Nanobody substitutions against a Cucumis protease inhibitor

The target is a protease inhibitor protein from Cucumis: MAEESAQRKTRWPELVFVNFCTAARIIEKENPDVKAIKILVDSPRIQNFDISRVWVDCNIEERVVKVPSVG

The starting binder is a nanobody, numbered sequentially rather than by an antibody scheme: EVQLVESGGGLVQPGGSLRLSCAASGFTVKDYTMSWVRQAPGKGLEWVAVIIQGGDINDYVDSVKGRFTISRDNAKKSLYLQMNSLRAEDTAVYYCARVDVDEDTDDGLYTLVRGQGTLVTVSS

Predicted starting complex, target first:
């Protein structure tokens, strides 16, 4: 089975505790088809699925507090 | 079987330096994101520094940037925190922590596996 549709990374568990700016740079370098978007954890957000979007849940100090993933 | 043992804490004057060590056993250090967290008297845990699994990328809370350096030695299964230009507000119990992500959940939650801590007191 060809894995062309799975060649892009979709989850970044290793970036928990990392500053948003560093995390965003790594996310967008490793998957050039997405935009990393900072959002305060537990805040409301658009509920649709978007393959080009990575919500990056941060605390008020801009540290990643949940695993970033495409969606 | 997973153990993290911190050492190197002590009493130091402002402006001084300490090097904290964390001996890890029961796992391969390079395979995990590792962190130093601290707890000042009467406060909650504060993230201090992180080293990302598999790589050499490090990050720090703003209050310690330029003063603290996280590093690891995979052969010795050890994590280090070099602390320079210490200030009274750095007084805390420092913990070495492994970041565990639950691969079976969709909510992206994590837990910290940490040791018993080592006390750093910065006082004139």
């Amino acid at each position: 089975m060809a894995e062309e549709s799975a060649q892009r990374k979709t989850r970044w568990p290793e970036l928990v505790f990392v500053n948003f700016c560093t995390a965003a740079r790594i996310i967008e370098k490793e998957n050039p088809d997405v935009k990393a978007i900072k959002i305060l954890v537990d805040s409301p957000r658009i509920q649709n699925f978007d393959i080009s979007r990575v919500w990056v849940d941060c605390n008020i100090e801009e540290r990643v507090v949940k695993v970033p993933s495409v969606g | 079987e997973v153990q993290l043992v911190e050492s190197g804490g002590g009493l130091v004057q402002p402006g001084g330096s300490l090097r904290l060590s964390c001996a890890a056993s029961g796992f391969t250090v390079k395979d995990y994101t590792m962190s130093w967290v601290r707890q000042a008297p009467g406060k909650g845990l504060e993230w201090v520094a992180v080293i990302i699994q598999g790589g050499d990328i490090n990050d720090y809370v703003d209050s310690v940037k330029g003063r603290f350096t996280i590093s690891r030695d995979n052969a010795k299964k050890s994590l280090y925190l070099q602390m320079n230009s210490l200030r009274a507000e750095d007084t805390a119990v420092y913990y070495c922590a492994r970041v565990d992500v639950d691969e079976d959940t969709d909510d992206g939650l994590y837990t910290l596996v940490r040791g018993q801590g080592t006390l750093v007191t910065v006082s004139s």

All the structures and effects described here are a structural model's predictions, plausible but unchecked by experiment.

What does L112T, in the binder's CDR3, do to the starting design? Predicted affinity falls. Leu112 rests against the target's Phe17, and with threonine the binder cannot be placed reliably. A shorter, more polar side chain probably covers the aromatic ring less well. The starting design remains the parent, the best design so far on which each trial is built.

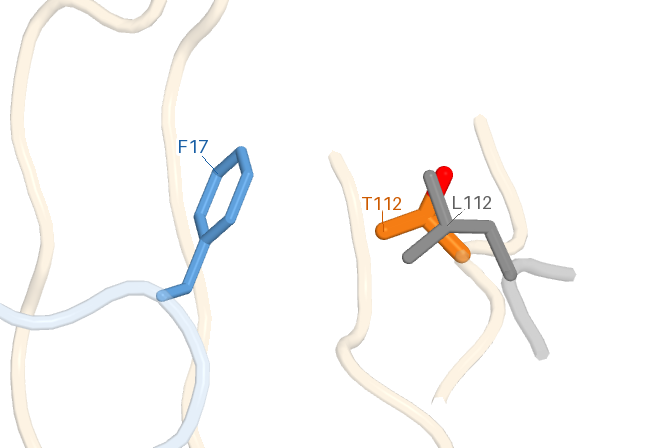
L112T beside the target's Phe17, with the old side chain in gray, the new one in orange and target residues in blue. The close-ups each come from a single predicted structure, whose polar contacts are dashed; the discussion ignores those that don't recur across predictions.

What happens when E103T removes a negative charge from CDR3? Predicted affinity is about the same, so the parent keeps Glu103. The glutamate only grazes the target's Arg11, and threonine has no lasting contact. A salt bridge between the binder's Asp59 and the target's Arg63 also disappears, which suggests that neither interaction counts for much here.

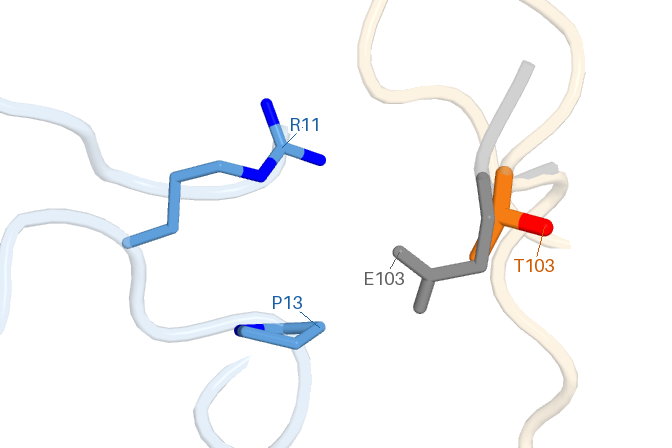
E103T with the target's Arg11 and Pro13.

How does the binder take D59Y, an aromatic ring in place of a small acid in CDR2? Its predicted affinity falls, and Asp59 stays. The aspartate lies against the target's Asn19, hydrogen-bonds to that residue's backbone and pairs with Arg63. The variant's position is uncertain, but since the salt bridge went at no clear cost in the previous trial, a lost hydrogen bond or the ring's bulk is the likelier cause.

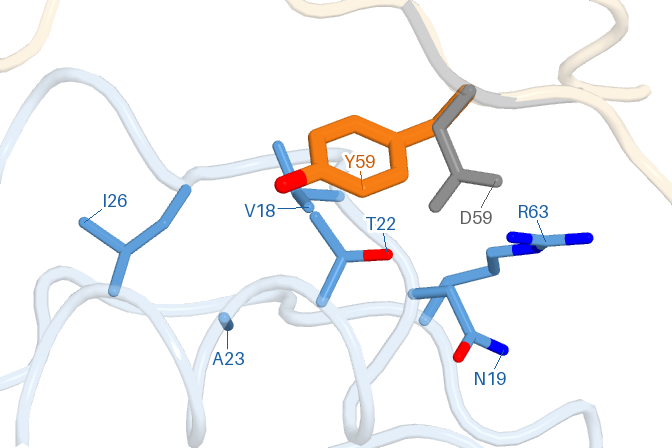
D59Y laid onto the parent's pose, among target residues including Asn19, Thr22 and Arg63.

What comes of trimming a CDR2 side chain with Q53A? Predicted affinity rises, and this variant becomes the parent. Gln53 sits against the target's Glu14, which alanine hardly reaches. Reduced contact does not itself explain the gain, though the glutamine may have been crowding Glu14.

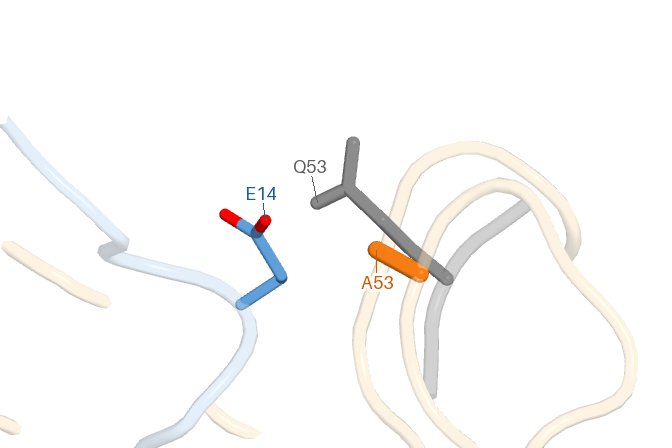
Q53A next to the target's Glu14.

What if Y110N exchanges a CDR3 ring for a small amide? Predicted affinity falls sharply, and the substitution is dropped. Tyr110 spans the target's Val16, Phe17 and Val65, a hydrophobic patch well suited to a broad ring. The model finds no dependable arrangement with asparagine, which is probably too short and too polar to cover that surface.

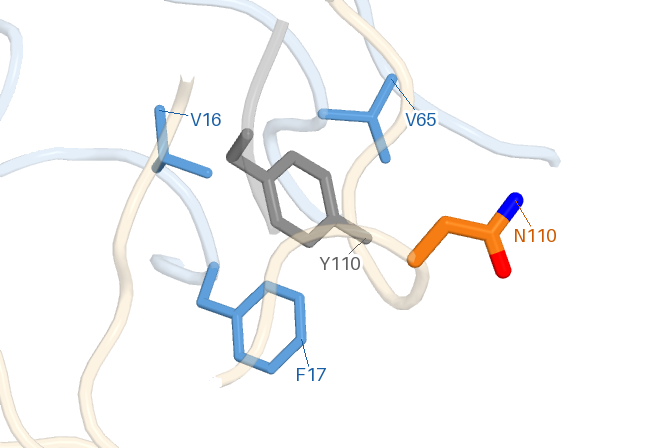
Y110N laid onto the parent's pose, with the target's Val16, Phe17 and Val65.

Does one extra carbon matter in V50L, in CDR2? It does: predicted affinity falls, so valine is retained. Val50 fits against the target's Phe17 and Val18. Leucine is also hydrophobic, but it reaches farther and branches differently. Its contacts cannot be read with confidence, so a shortage of room is only an inference.

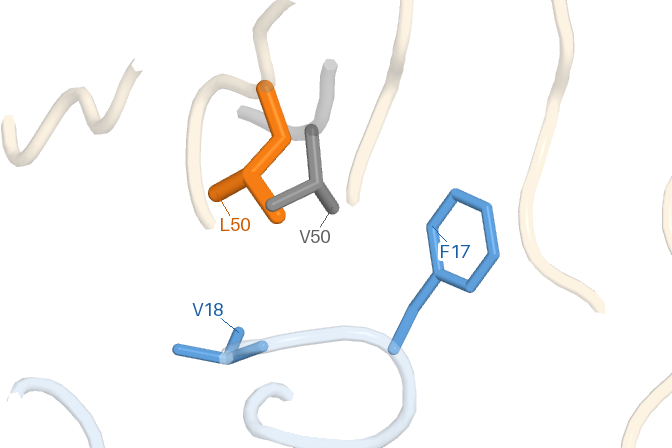
V50L with the target's Phe17 and Val18.

And what of one carbon fewer, with I57V in the same loop? Predicted affinity holds roughly level, and the parent is unchanged. Ile57 leans on Ile26 in a target helix, whereas valine just brushes that residue and Thr22. The closer contact seems to contribute little.

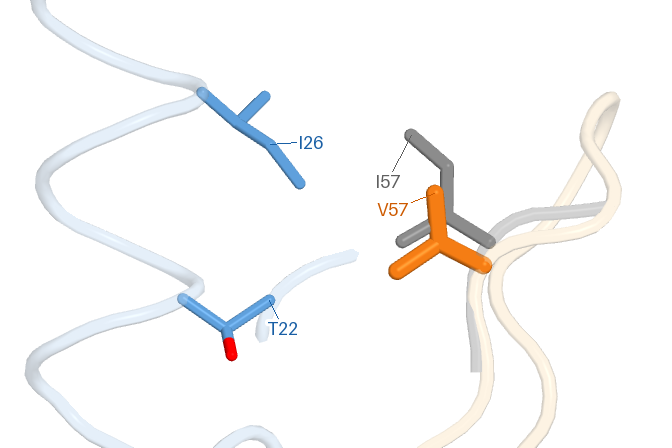
I57V near the target's Thr22 and Ile26.

How does T33N, one polar residue for another in CDR1, turn out? There is a steep fall in predicted affinity, and Thr33 is kept. The threonine touches the target's Glu14 and hydrogen-bonds to its backbone, while the variant has no trustworthy pose. Asparagine can form hydrogen bonds too, but its polar atoms lie farther out and may miss the geometry this one needs.

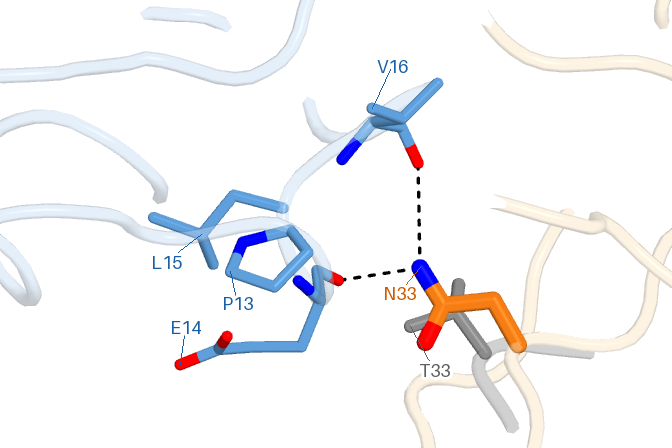
T33N alongside the target's Pro13, Glu14, Leu15 and Val16.

What follows when L109G removes a CDR3 side chain altogether? Predicted affinity rises sharply, and Gly109 joins Ala53 in the parent. Leu109 lies against the target's Lys66, while glycine only skims Val65. Elsewhere, the target's Asn19 gains a contact with the binder's Trp47 and a hydrogen bond with its Asp59. Less bulk or a freer backbone may let the whole nanobody settle more closely.

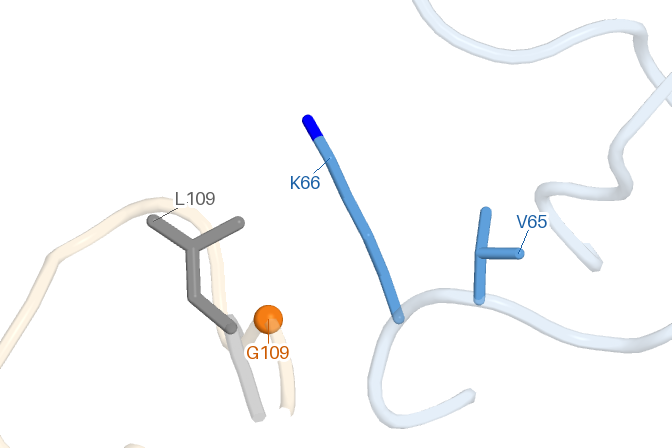
L109G with the target's Val65 and Lys66.

What is the effect of I52L, which moves a branch within a CDR2 side chain? Predicted affinity falls a long way, and the parent stands. Ile52 meets the target's Glu14, Leu15 and Val18, but leucine keeps only Val18. The newly gained interactions of the binder's Trp47 and Asp59 with the target's Asn19 go as well. As the two isomers are alike in size and chemistry, shape is the likely explanation.

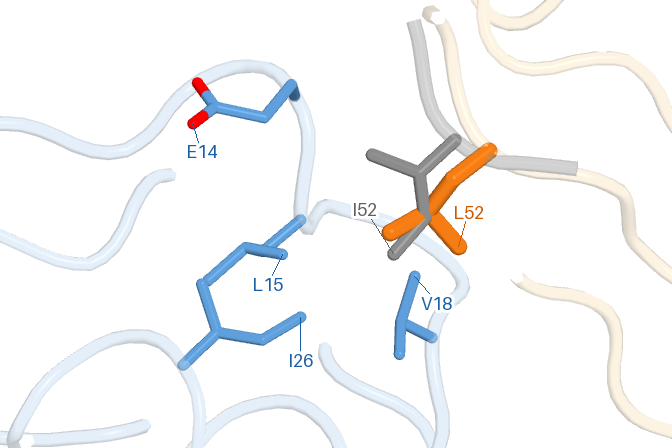
I52L among the target's Glu14, Leu15, Val18 and Ile26.

How does a polar residue fare at that position, in I52N? Here too predicted affinity falls far below the parent's, so asparagine is not adopted. The model cannot say with confidence where this variant sits. An amide is probably a poor replacement for the hydrocarbon that fits against the target's Leu15 and Val18.

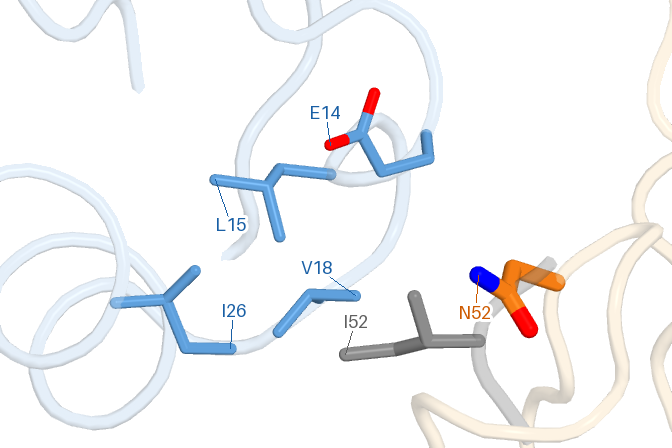
I52N with the target's Glu14, Leu15, Val18 and Ile26.

What about an aromatic ring there, with I52F? Again the fall in predicted affinity is large, and Ile52 remains. No reliable pose emerges, but phenylalanine may be too bulky for the space beside the target's Glu14, Leu15 and Val18. Together, the three substitutions suggest that this site needs isoleucine's particular shape, and that being hydrophobic is not enough.

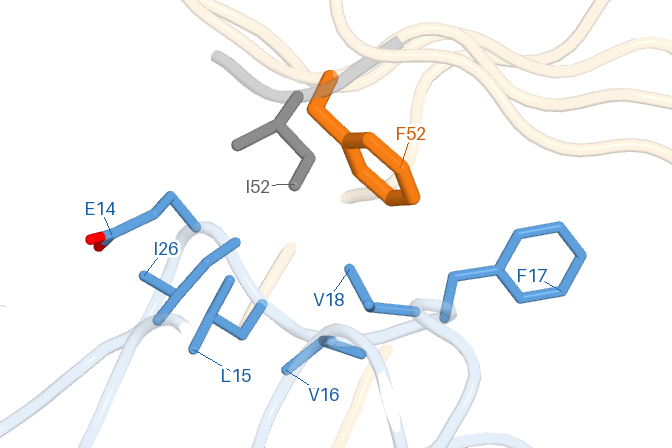
I52F with the target's Glu14 through Val18, and Ile26.

What happens when G55K adds a long, positively charged side chain to CDR2? Predicted affinity rises greatly, and Lys55 is carried forward. Gly55 has no consistent contact, but lysine lies along the target's Glu14 and Ile26 and forms salt bridges with Glu14 and Glu30. It also comes near the target's Lys9, a like charge. The two acids and the added packing appear to outweigh that repulsion.

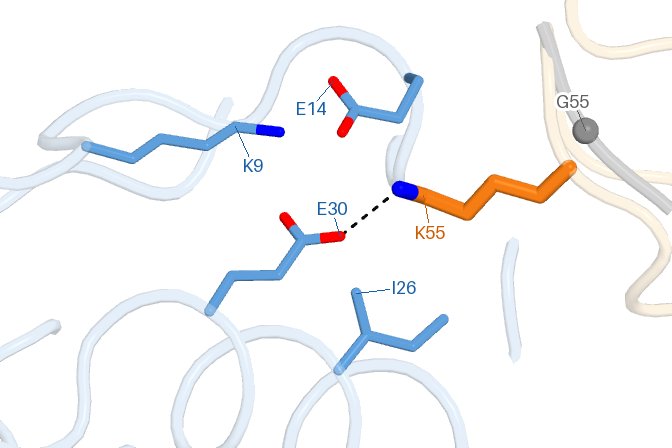
G55K among the target's Lys9, Glu14, Ile26 and Glu30.

What does K55A, leaving a methyl group at that position, do to the new parent? Predicted affinity falls, so lysine stays. Alanine gives up both salt bridges and the contact with the target's Ile26, and makes no steady contact of its own. This supports the idea that lysine's reach and charge matter, beyond simply replacing a flexible glycine.

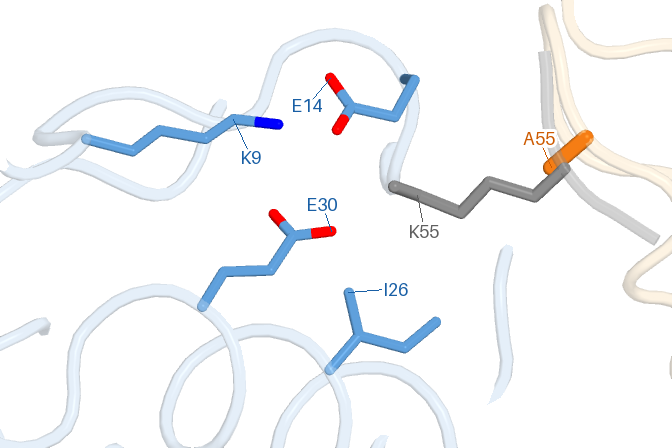
K55A with the target's Lys9, Glu14, Ile26 and Glu30.

How does CDR3 respond to G108N? Predicted affinity scarcely moves, and the parent keeps glycine. The backbone of Gly108 hydrogen-bonds to the backbone of the target's Val67. Asparagine preserves that bond, which needs no particular side chain, and adds some packing against Val67 without evident benefit.

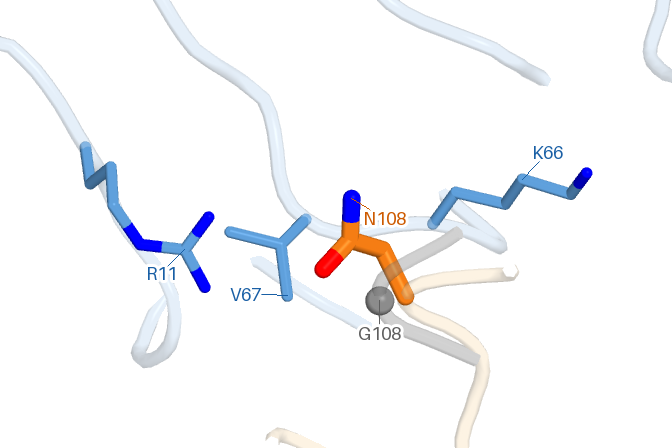
G108N near the target's Arg11, Lys66 and Val67.

What results from S35N, a somewhat larger polar residue in CDR1? Predicted affinity falls steeply, and Ser35 is retained. Both side chains touch the target's Phe17, but in the variant two of the binder's framework residues lose contacts, Val37 with Phe17 and Trp47 with Asn19. The larger amide may keep the ring from seating as deeply.

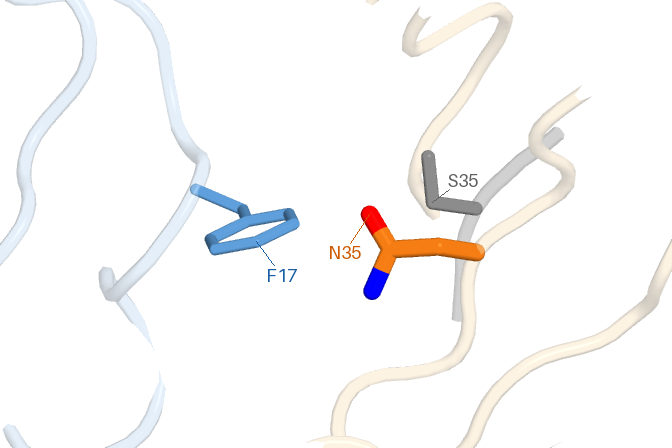
S35N beside the target's Phe17.

What does a small hydroxyl side chain do in CDR3, with G108S? Predicted affinity is essentially unchanged, and serine is not taken up. The backbone hydrogen bond to the target's Val67 is no longer seen, and serine makes only glancing contact with Val65 and Lys66. Since glycine, asparagine and serine fare alike, that bond appears dispensable.

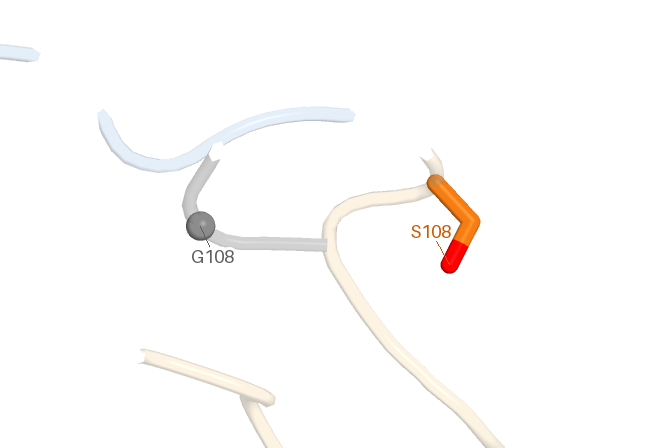
G108S with the parent laid onto the variant's pose, and no target residue close enough to be drawn.

The best design overall carries Q53A/G55K/L109G, with a confidently modelled interface and a predicted affinity far above that of the start: EVQLVESGGGLVQPGGSLRLSCAASGFTVKDYTMSWVRQAPGKGLEWVAVIIAGKDINDYVDSVKGRFTISRDNAKKSLYLQMNSLRAEDTAVYYCARVDVDEDTDDGGYTLVRGQGTLVTVSS

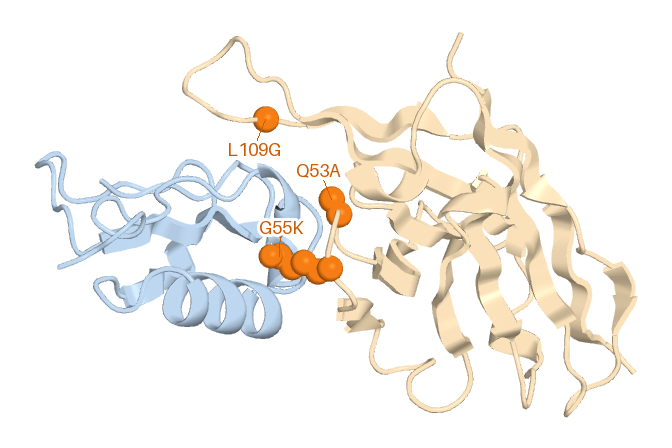
The whole final complex, with the target in pale blue, the binder in pale orange and the side chains changed by Q53A/G55K/L109G as orange spheres.

Against this target, the predictions favor a close fit around the hydrophobic loop formed by Val16, Phe17 and Val18. The binder encloses Phe17 with Ser35, Val37, Trp47, Val99, Tyr110 and Leu112, and covers Val18 with Val50 and Ile52. Among the residues tried, the preferences are a small side chain at 35, valine at 50, isoleucine at 52, an aromatic ring at 110 and leucine at 112.

Around that core, they favor well-placed polar groups on the binder: threonine at 33 for the backbone of the target's Glu14, aspartate at 59 for Asn19 and Thr22, and a long, positive side chain at 55 for Glu14 and Glu30. Small residues do better at binder positions 53 and 109. Positions 57, 103 and 108 tolerate the substitutions tried, although Glu103 forms a salt bridge with the target's Arg11 in the final design and is untested in that setting.

The changes to avoid, by these predictions, are added bulk at binder positions 33, 35, 50 and 59, a different shape at 52, loss of the lysine at 55, and short polar residues where Tyr110 and Leu112 cover the target's hydrophobic surface.